Substitutions in a minibinder against a YdhG-like protein

A tyrosine, carried on a loop and met by both contacting helices of the binder, was the most distinctive residue of the site. The target was the YdhG-like domain-containing protein from Acholeplasma laidlawii, and the binder was a 70-residue helical minibinder. All structures and binding effects described here were predicted by computation, and none was measured.

Target sequence: MSVKEVVFVAKFESVESYLNSLSGKSLKYVETIRSLILNLNKDIHEYSAYGLLAYKVNGYTCYIGGFANHVGIYGPISDVIKLYKEPLQSYKVSKGTIQFPLDKPLDLMLIEKIIKTSLHL

Starting binder sequence: MSEAIAFIERLFDEMPSEEANMLEGVFRDILEDTGSEEVAVAWMLDVLDEDPENFAEYRERLLRFIRENQ

A model of the two together, with the target as the first chain:
């Protein structure tokens, strides 16, 4: 194979290692959401898992990750998706994922609500 | 290689639904992002390796499938 494949790994050594795997708008959006999350509560534990960033507080966990055309929120979020069904109508959603396209501005008010609800904050 | 995708989707059907939903979503995002079944399958193997107490059987089955279908 003459072209090296893009490496997606499930285990990064650190949050910094994960962020270094991203570039461009994907990195910018992940960093923006990261700052939002870390400012929600001083007790949030940040780490990397499943090739994503994970945020845990009081036994609740959610994840974010960057891809070529979107950033996503992941986790046990099916109830959160139901709760925010109306504002999420224009977004690509599955049972455990919400996608935010890189070609649209981030809706930080909505993202904050989703993350707060997911972490029971 | 599409048979590998179908096999992995069946594994998700067997997992606890909350974890399966998240992992399936990430798997599909990687597949869409890269256009590479090989990259997505490699990621899945890495995920299954992260929690062997819960995933060792799934990992063994996926590895066997891959060996038998090369």
């Amino acid at each position: 194979m003459s072209v090296k494949e893009v490496v997606f790994v499930a285990k990064f050594e650190s949050v910094e290692s994960y962020l270094n795997s991203l570039s461009g708008k994907s990195l910018k959006y992940v960093e923006t959401i990261r700052s939002l999350i870390l400012n929600l509560n001083k007790d949030i534990h940040e780490y990397s898992a499943y090739g994503l960033l994970a945020y845990k507080v009081n036994g609740y966990t959610c994840y974010i990750g960057g891809f070529a055309n979107h950033v996503g929120i992941y986790g046990p979020i099916s109830d959160v998706i139901k709760l925010y069904k109306e504002p999420l109508q224009s977004y690509k959603v599955s049972k455990g994922t919400i996608q935010f396209p890189l070609d649209k501005p981030l809706d930080l008010m909505l993202i904050e609500k989703i993350i707060k609800t997911s972490l029971h904050l | 290689m599409s048979e590998a995708i179908a096999f992995i989707e069946r594994l998700f059907d067997e997992m606890p639904s909350e974890e399966a939903n998240m992992l399936e979503g990430v798997f599909r995002d990687i597949l869409e992002d890269t256009g590479s079944e090989e990259v997505a399958v490699a990621w899945m193997l890495d995920v299954l390796d992260e929690d062997p107490e819960n995933f060792a059987e799934y990992r063994e089955r996926l590895l066997r499938f891959i060996r038998e279908n090369q």

That tyrosine, target Tyr50, touched binder Met22 and Leu23 on helix 2 and Val47 on helix 3, and its backbone formed a hydrogen bond with binder Trp43. Helix 2 also crossed target Tyr63, Phe67, His70 and Tyr74, while helix 3 lay along target Phe8 to Ala10. Each candidate added substitutions to the template, meaning the best binder so far, initially the starting design.

The candidate with L23R, V26A and E50R ranked far lower than the template. It could not be placed reliably on the target, so its contacts were unknown. Binder Leu23, Val26 and Glu50 had covered target Tyr50, Tyr74 and Ala10, respectively. Adding charge beside one ring and removing nonpolar bulk from the other plausibly undermined the fit.

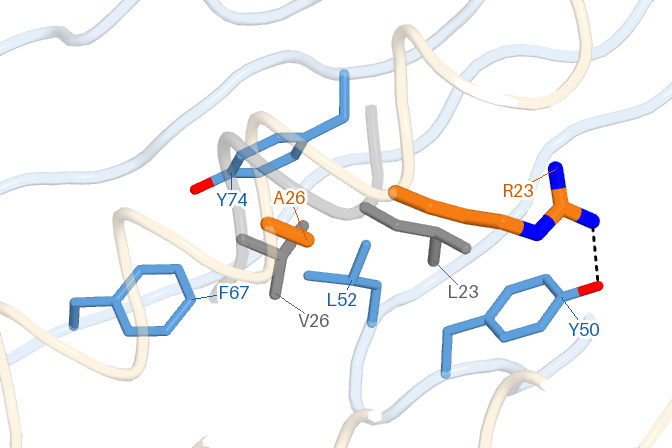
V26A and L23R, with old side chains in gray and new ones in orange, beside target Tyr50, Leu52, Phe67 and Tyr74 in blue. Only one of the repeated predictions is pictured each time, with dashes for its possible hydrogen bonds; only those that persist from model to model count as bonds in the text.

M1Q, N21E and V39I left the ranking essentially unchanged. Binder Asn21 had touched target Lys95, and the longer glutamate also reached Pro76 and hydrogen-bonded to Ser78 and the Ile77 backbone. Binder residue 39 stayed against target Phe8, and binder residue 1 had no lasting contact. The extra bonds brought no evident gain, and the template was retained.

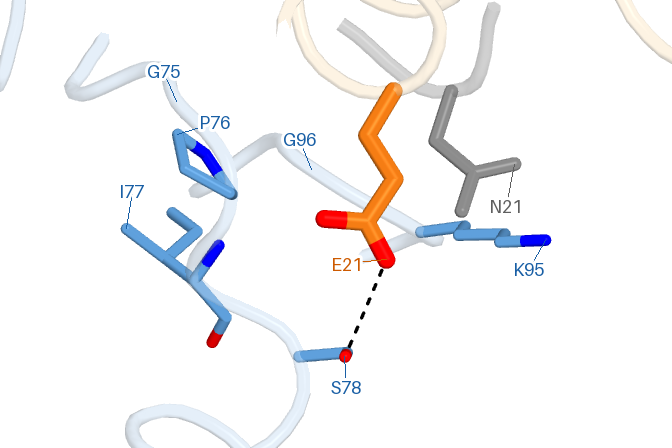
N21E beside target Pro76, Ile77, Ser78 and Lys95.

Together, V26N, D33A and E38D were predicted to weaken binding greatly. No dependable arrangement of the complex emerged. A polar amide replaced the valine that had rested on target Tyr74, and alanine could not reproduce the side-chain hydrogen bonding of binder Asp33, previously linked to the target Ala68 backbone. Either seemed a likelier cause than the change at binder Glu38, which had lacked a steady contact.

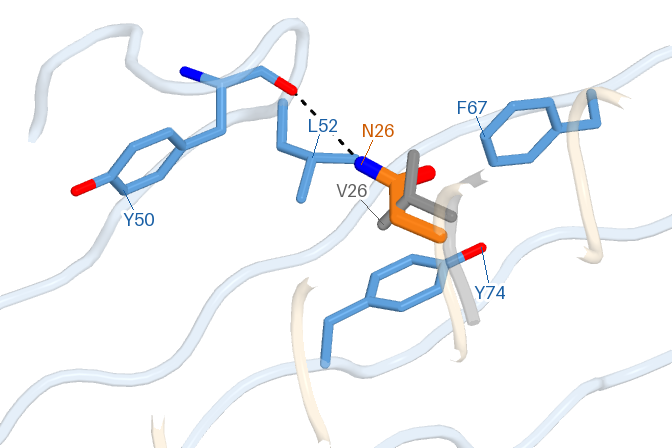
V26N beside target Tyr50, Leu52, Phe67 and Tyr74.

With E18K, D29L and W43K, the modelled interface deteriorated sharply. Binder Asp29 had hydrogen-bonded to target His70, Tyr74 and Gln99, and leucine occupied the same place without being able to satisfy those polar groups. Binder Lys43 lost the tryptophan's bond to the target Tyr50 backbone, and Lys18 only grazed target Pro76. Gains elsewhere, including a salt bridge from binder Glu24 to target Lys95, did not compensate.

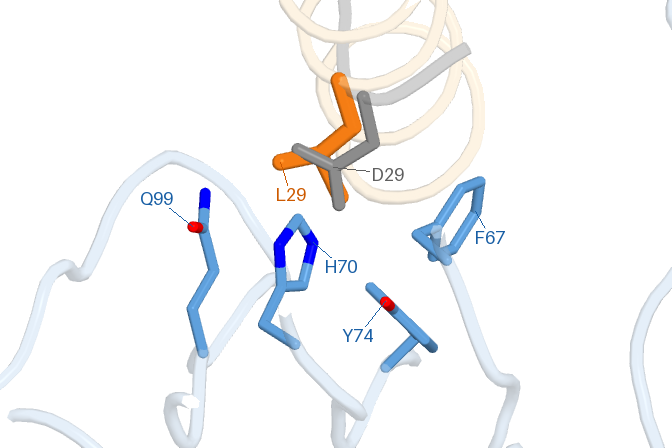
D29L beside target Phe67, His70, Tyr74 and Gln99.

The combination of E38A, D46N and V47A ranked higher and became the template. Binder residue 46 exchanged its contact with target Ala10 for one with Lys11 and a hydrogen bond to the Val9 backbone. The smaller Ala47 still touched target Tyr50, while Ala38 had no stable partner. Binder Asp49 gained a salt bridge to target Lys11, and binder Glu50 a bond to the target Tyr50 backbone. Less bulk and negative charge may have let helix 3 settle more favorably against these loops.

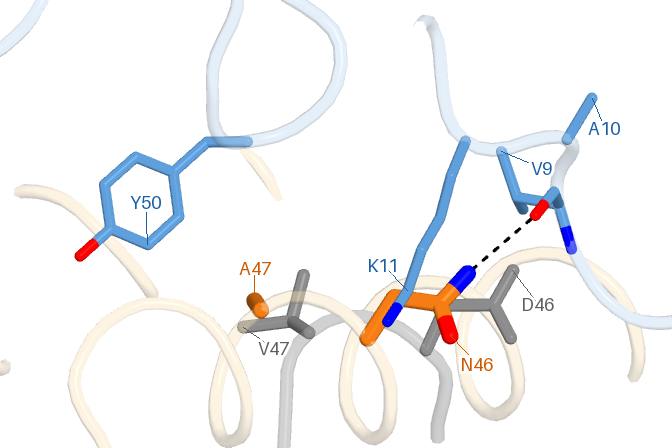
D46N and V47A beside target Val9, Ala10, Lys11 and Tyr50.

N21D, T34S and V39I made no appreciable difference to predicted binding and were not kept. Binder Asp21 lay against target Lys95 as the asparagine had, without forming a salt bridge. Binder Ser34 had no steady contact and Ile39 only brushed target Val7 and Val9, consistent with peripheral roles.

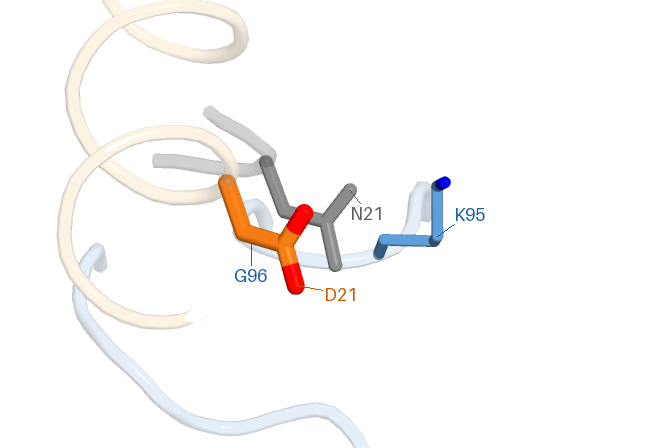
N21D beside target Lys95 and Gly96.

A candidate carrying A4L, N21E and N46E ranked about level with the template, which stayed in place. Binder Glu21 again bonded to target Ile77 and Ser78, residue 46 moved its hydrogen bond from the backbone of target Val9 to that of Ala10, and binder Leu4 lay outside the interface. Lost packing of binder Met22 with target Tyr74, and of binder Ala47 with target Tyr50, may have offset the gains.

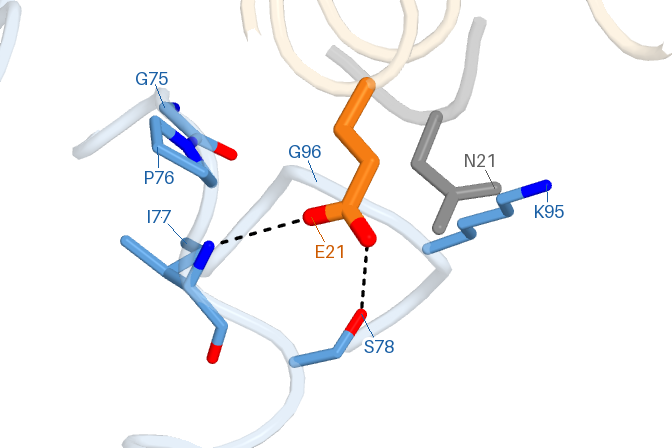
N21E with target Gly75 to Ser78, Lys95 and Gly96.

E32Q, A47L and E50W were predicted to weaken binding. Neutral Gln32 gave up the salt bridge to target Lys92. Binder Leu47 and Trp50 both touched target Tyr50, but its backbone lost the hydrogen bonds with binder residues 43 and 50. The bulkier side chains may have disturbed the close polar fit at this loop.

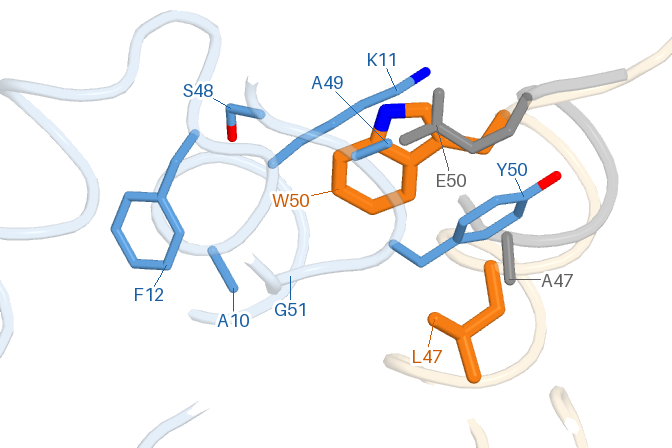
E50W and A47L beside target Lys11, Ala49 and Tyr50.

The modelled interface held roughly steady with E32W, A42L and Q70L, and the template did not change. Binder Leu42 met target Val9 as alanine had, and residue 70 remained uninvolved. Binder Trp32 lost the salt bridge to target Lys92, suggesting that this pairing was dispensable and did not alone explain the previous candidate's decline.

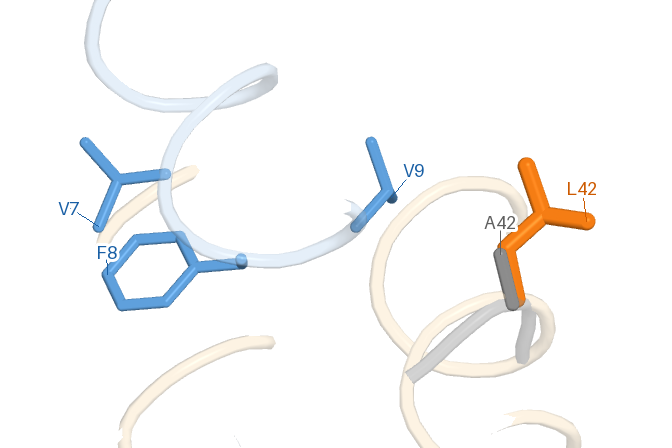
A42L beside target Val7, Phe8 and Val9.

Introducing D29T, E50N and D51L produced a much lower ranking. Binder Thr29 kept a hydrogen bond to target Gln99 but lost those to His70 and Tyr74, probably because a short hydroxyl-bearing side chain could not span the partners of a carboxylate. Binder Asn50 lost the bond to the target Tyr50 backbone, and the salt bridge to target Lys11 disappeared. Added packing of binder Leu51 against target Tyr50 did not make up the difference.

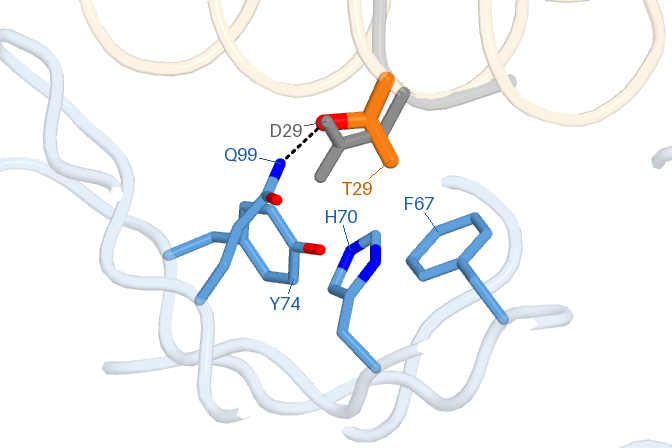
D29T beside target Phe67, His70, Tyr74 and Gln99.

Predicted binding weakened with N21Y, G25T and L45W. Binder Gly25 had only skimmed the target, whereas threonine pressed against target Tyr74, Gly96 and Thr97. Binder Trp45 reached target Val6 and Val7, Tyr21 stayed on target Lys95, and the salt bridge to target Lys92 was lost. The contacts gave no clear explanation, although crowding at binder position 25 was a possibility.

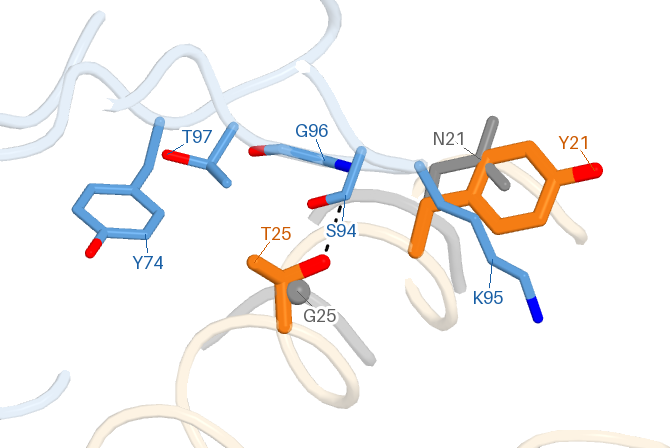
G25T and N21Y beside target Tyr74, Lys95, Gly96 and Thr97.

With D13E, M22F and I30V, the modelled interface improved, and this candidate became the template. Binder Phe22 retained the methionine's contacts with target Tyr50, Tyr63, Tyr74 and Gly75 and added Leu52, which binder Val26 now also touched. A rigid aromatic ring probably filled this tyrosine-lined pocket more completely. Binder Val30 preserved the contact with target Phe67, and Glu13 made none that persisted.

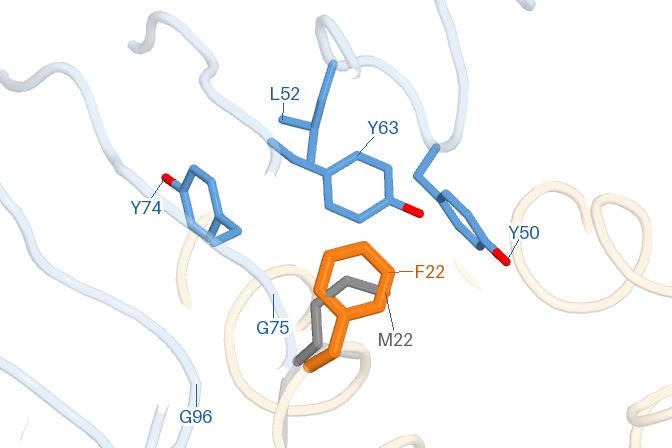
M22F among target Tyr50, Leu52, Tyr63, Tyr74 and Gly75.

The candidate combining N21D, F22M and N46D ranked lower. Restoring methionine cost position 22 its contact with target Leu52, and binder Asp46 lacked the asparagine's bond to the target Val9 backbone. Some packing against target Phe67 and Val9 was lost as well. Binder Asp21 still touched target Lys95 and had been tolerated earlier, so the two reversions were the likelier causes.

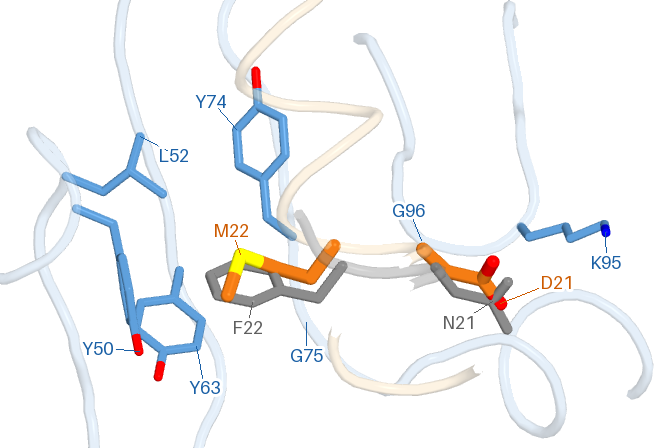
F22M and N21D beside target Tyr50, Leu52, Tyr63, Tyr74 and Lys95.

The modelled interface deteriorated after N21F, V39I and I66V were introduced. Binder Phe21 and Ile39 kept the earlier contacts with target Lys95 and Val9, and Val66 lost only a faint touch on target Val3. However, binder Phe22 no longer packed against target Leu52, nor binder Asp29 against target Tyr74. A ring at position 21 may have shifted helix 2, which would also fit the result with tyrosine there.

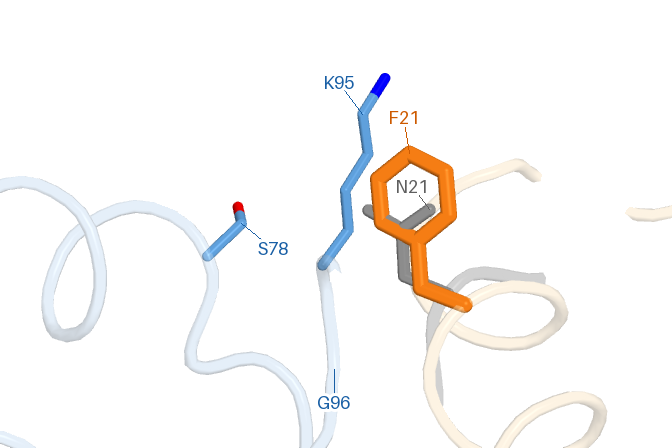
N21F beside target Ser78, Lys95 and Gly96.

M1P, S17E and T34S were predicted to strengthen binding and were carried into the template. Binder Ser17 had lacked a steady partner, whereas glutamate had the reach and charge to form a salt bridge with target Lys95. Binder Pro1 and Ser34 made no lasting contacts, though binder Ala38 and Val41 now met target Met1. The salt bridge was a plausible contributor, but its effect was not isolated.

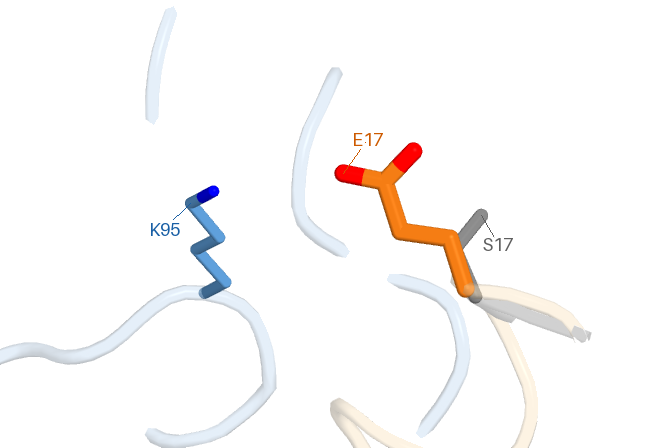
S17E beside target Lys95.

F22M, V30L and F55M lowered the ranking. Methionine at binder position 22 again failed to reach target Leu52. Binder Leu30 still lay against target Phe67, and Met55 lost only a marginal contact with target Tyr50, so poorer filling of the pocket was the simplest interpretation.

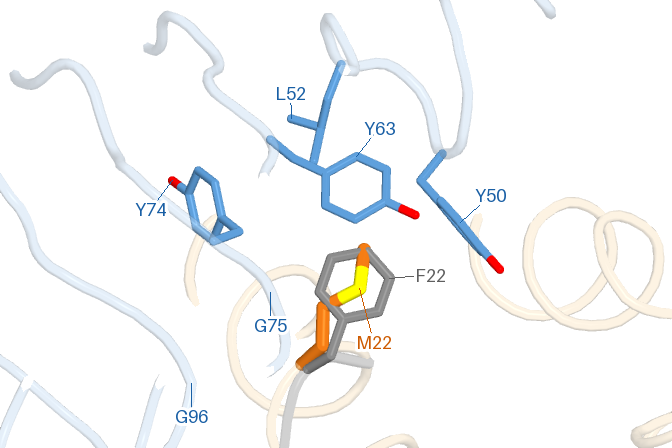
F22M among target Tyr50, Leu52, Tyr63 and Tyr74.

For E18K, F22N and D51E, the prediction was much weaker binding. The small, polar Asn22 touched only target Tyr63 and Gly75, giving up Tyr50, Leu52 and Tyr74. Binder Lys18 maintained contact with target Pro76, and Glu51 gained a hydrogen bond to target Tyr50, which pointed to the underfilled pocket as the main cost.

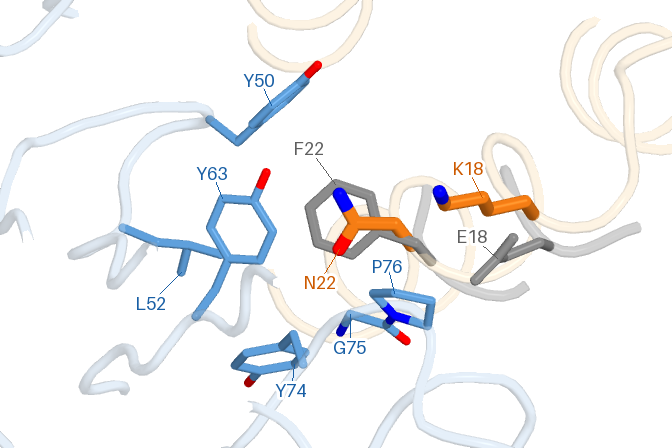
F22N and E18K beside target Tyr50, Leu52, Tyr63, Tyr74 and Pro76.

A candidate with F22R, V41G and F55L ranked far below the template. Binder Arg22 hydrogen-bonded to target Tyr50 and touched Tyr63, but lost Leu52, Tyr74 and Gly75, and its charge was probably ill suited to the pocket. Helix 3 also loosened from target Met1 and Val9, perhaps because glycine removed a side chain and favored the helix less. Binder Leu55 lost a faint contact with target Tyr50.

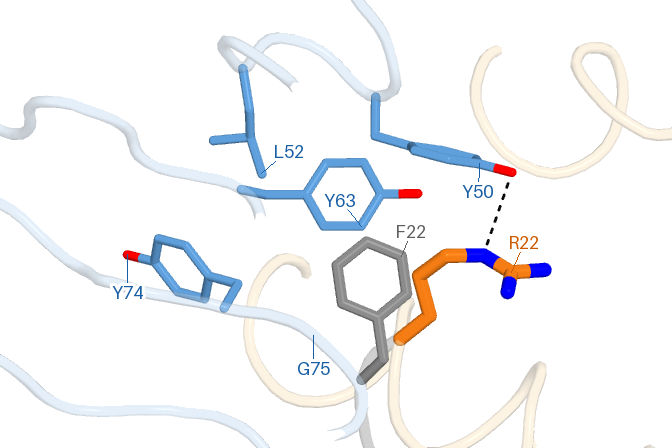
F22R among target Tyr50, Leu52, Tyr63, Tyr74 and Gly75.

The best design overall carried M1P, D13E, S17E, M22F, I30V, T34S, E38A, D46N and V47A. It ranked far higher than the starting design, and its interface was predicted with confidence.

Final binder sequence: PSEAIAFIERLFEEMPEEEANFLEGVFRDVLEDSGSEAVAVAWMLNALDEDPENFAEYRERLLRFIRENQ

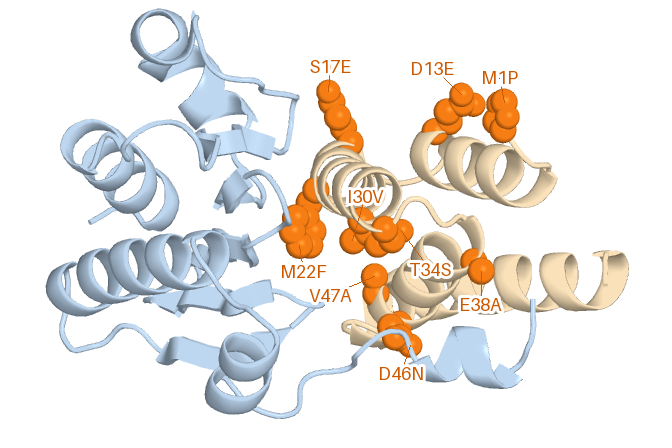
The final complex, with the target in pale blue, the binder in pale orange and side chains that differ from the start as orange spheres.

Because substitutions came in groups, the preferences of single positions remained inferences. On binder helix 2, the predictions favored phenylalanine at position 22, in the pocket of target Tyr50, Leu52, Tyr63 and Tyr74, with aliphatic side chains at binder positions 23, 26 and 30 extending the nonpolar face. They also favored aspartate at 29 for hydrogen bonds to target His70, Tyr74 and Gln99, aspartate at 33 for the target Ala68 backbone, and glutamate at 17 opposite target Lys95. On helix 3, they favored Trp43 and Glu50 bonded to the target Tyr50 backbone, a small residue at 47, and Asn46 and Asp49 beside target Lys11.

The predictions disfavored polar or charged side chains at binder positions 22, 23 and 26, loss of the carboxylate at 29, and, less certainly, aromatic rings at 21 or added bulk at 25, 47 and 50. Extra peripheral contacts often brought no predicted benefit, and the highest-ranking designs combined a filled aromatic pocket with intact hydrogen bonds on either side of it.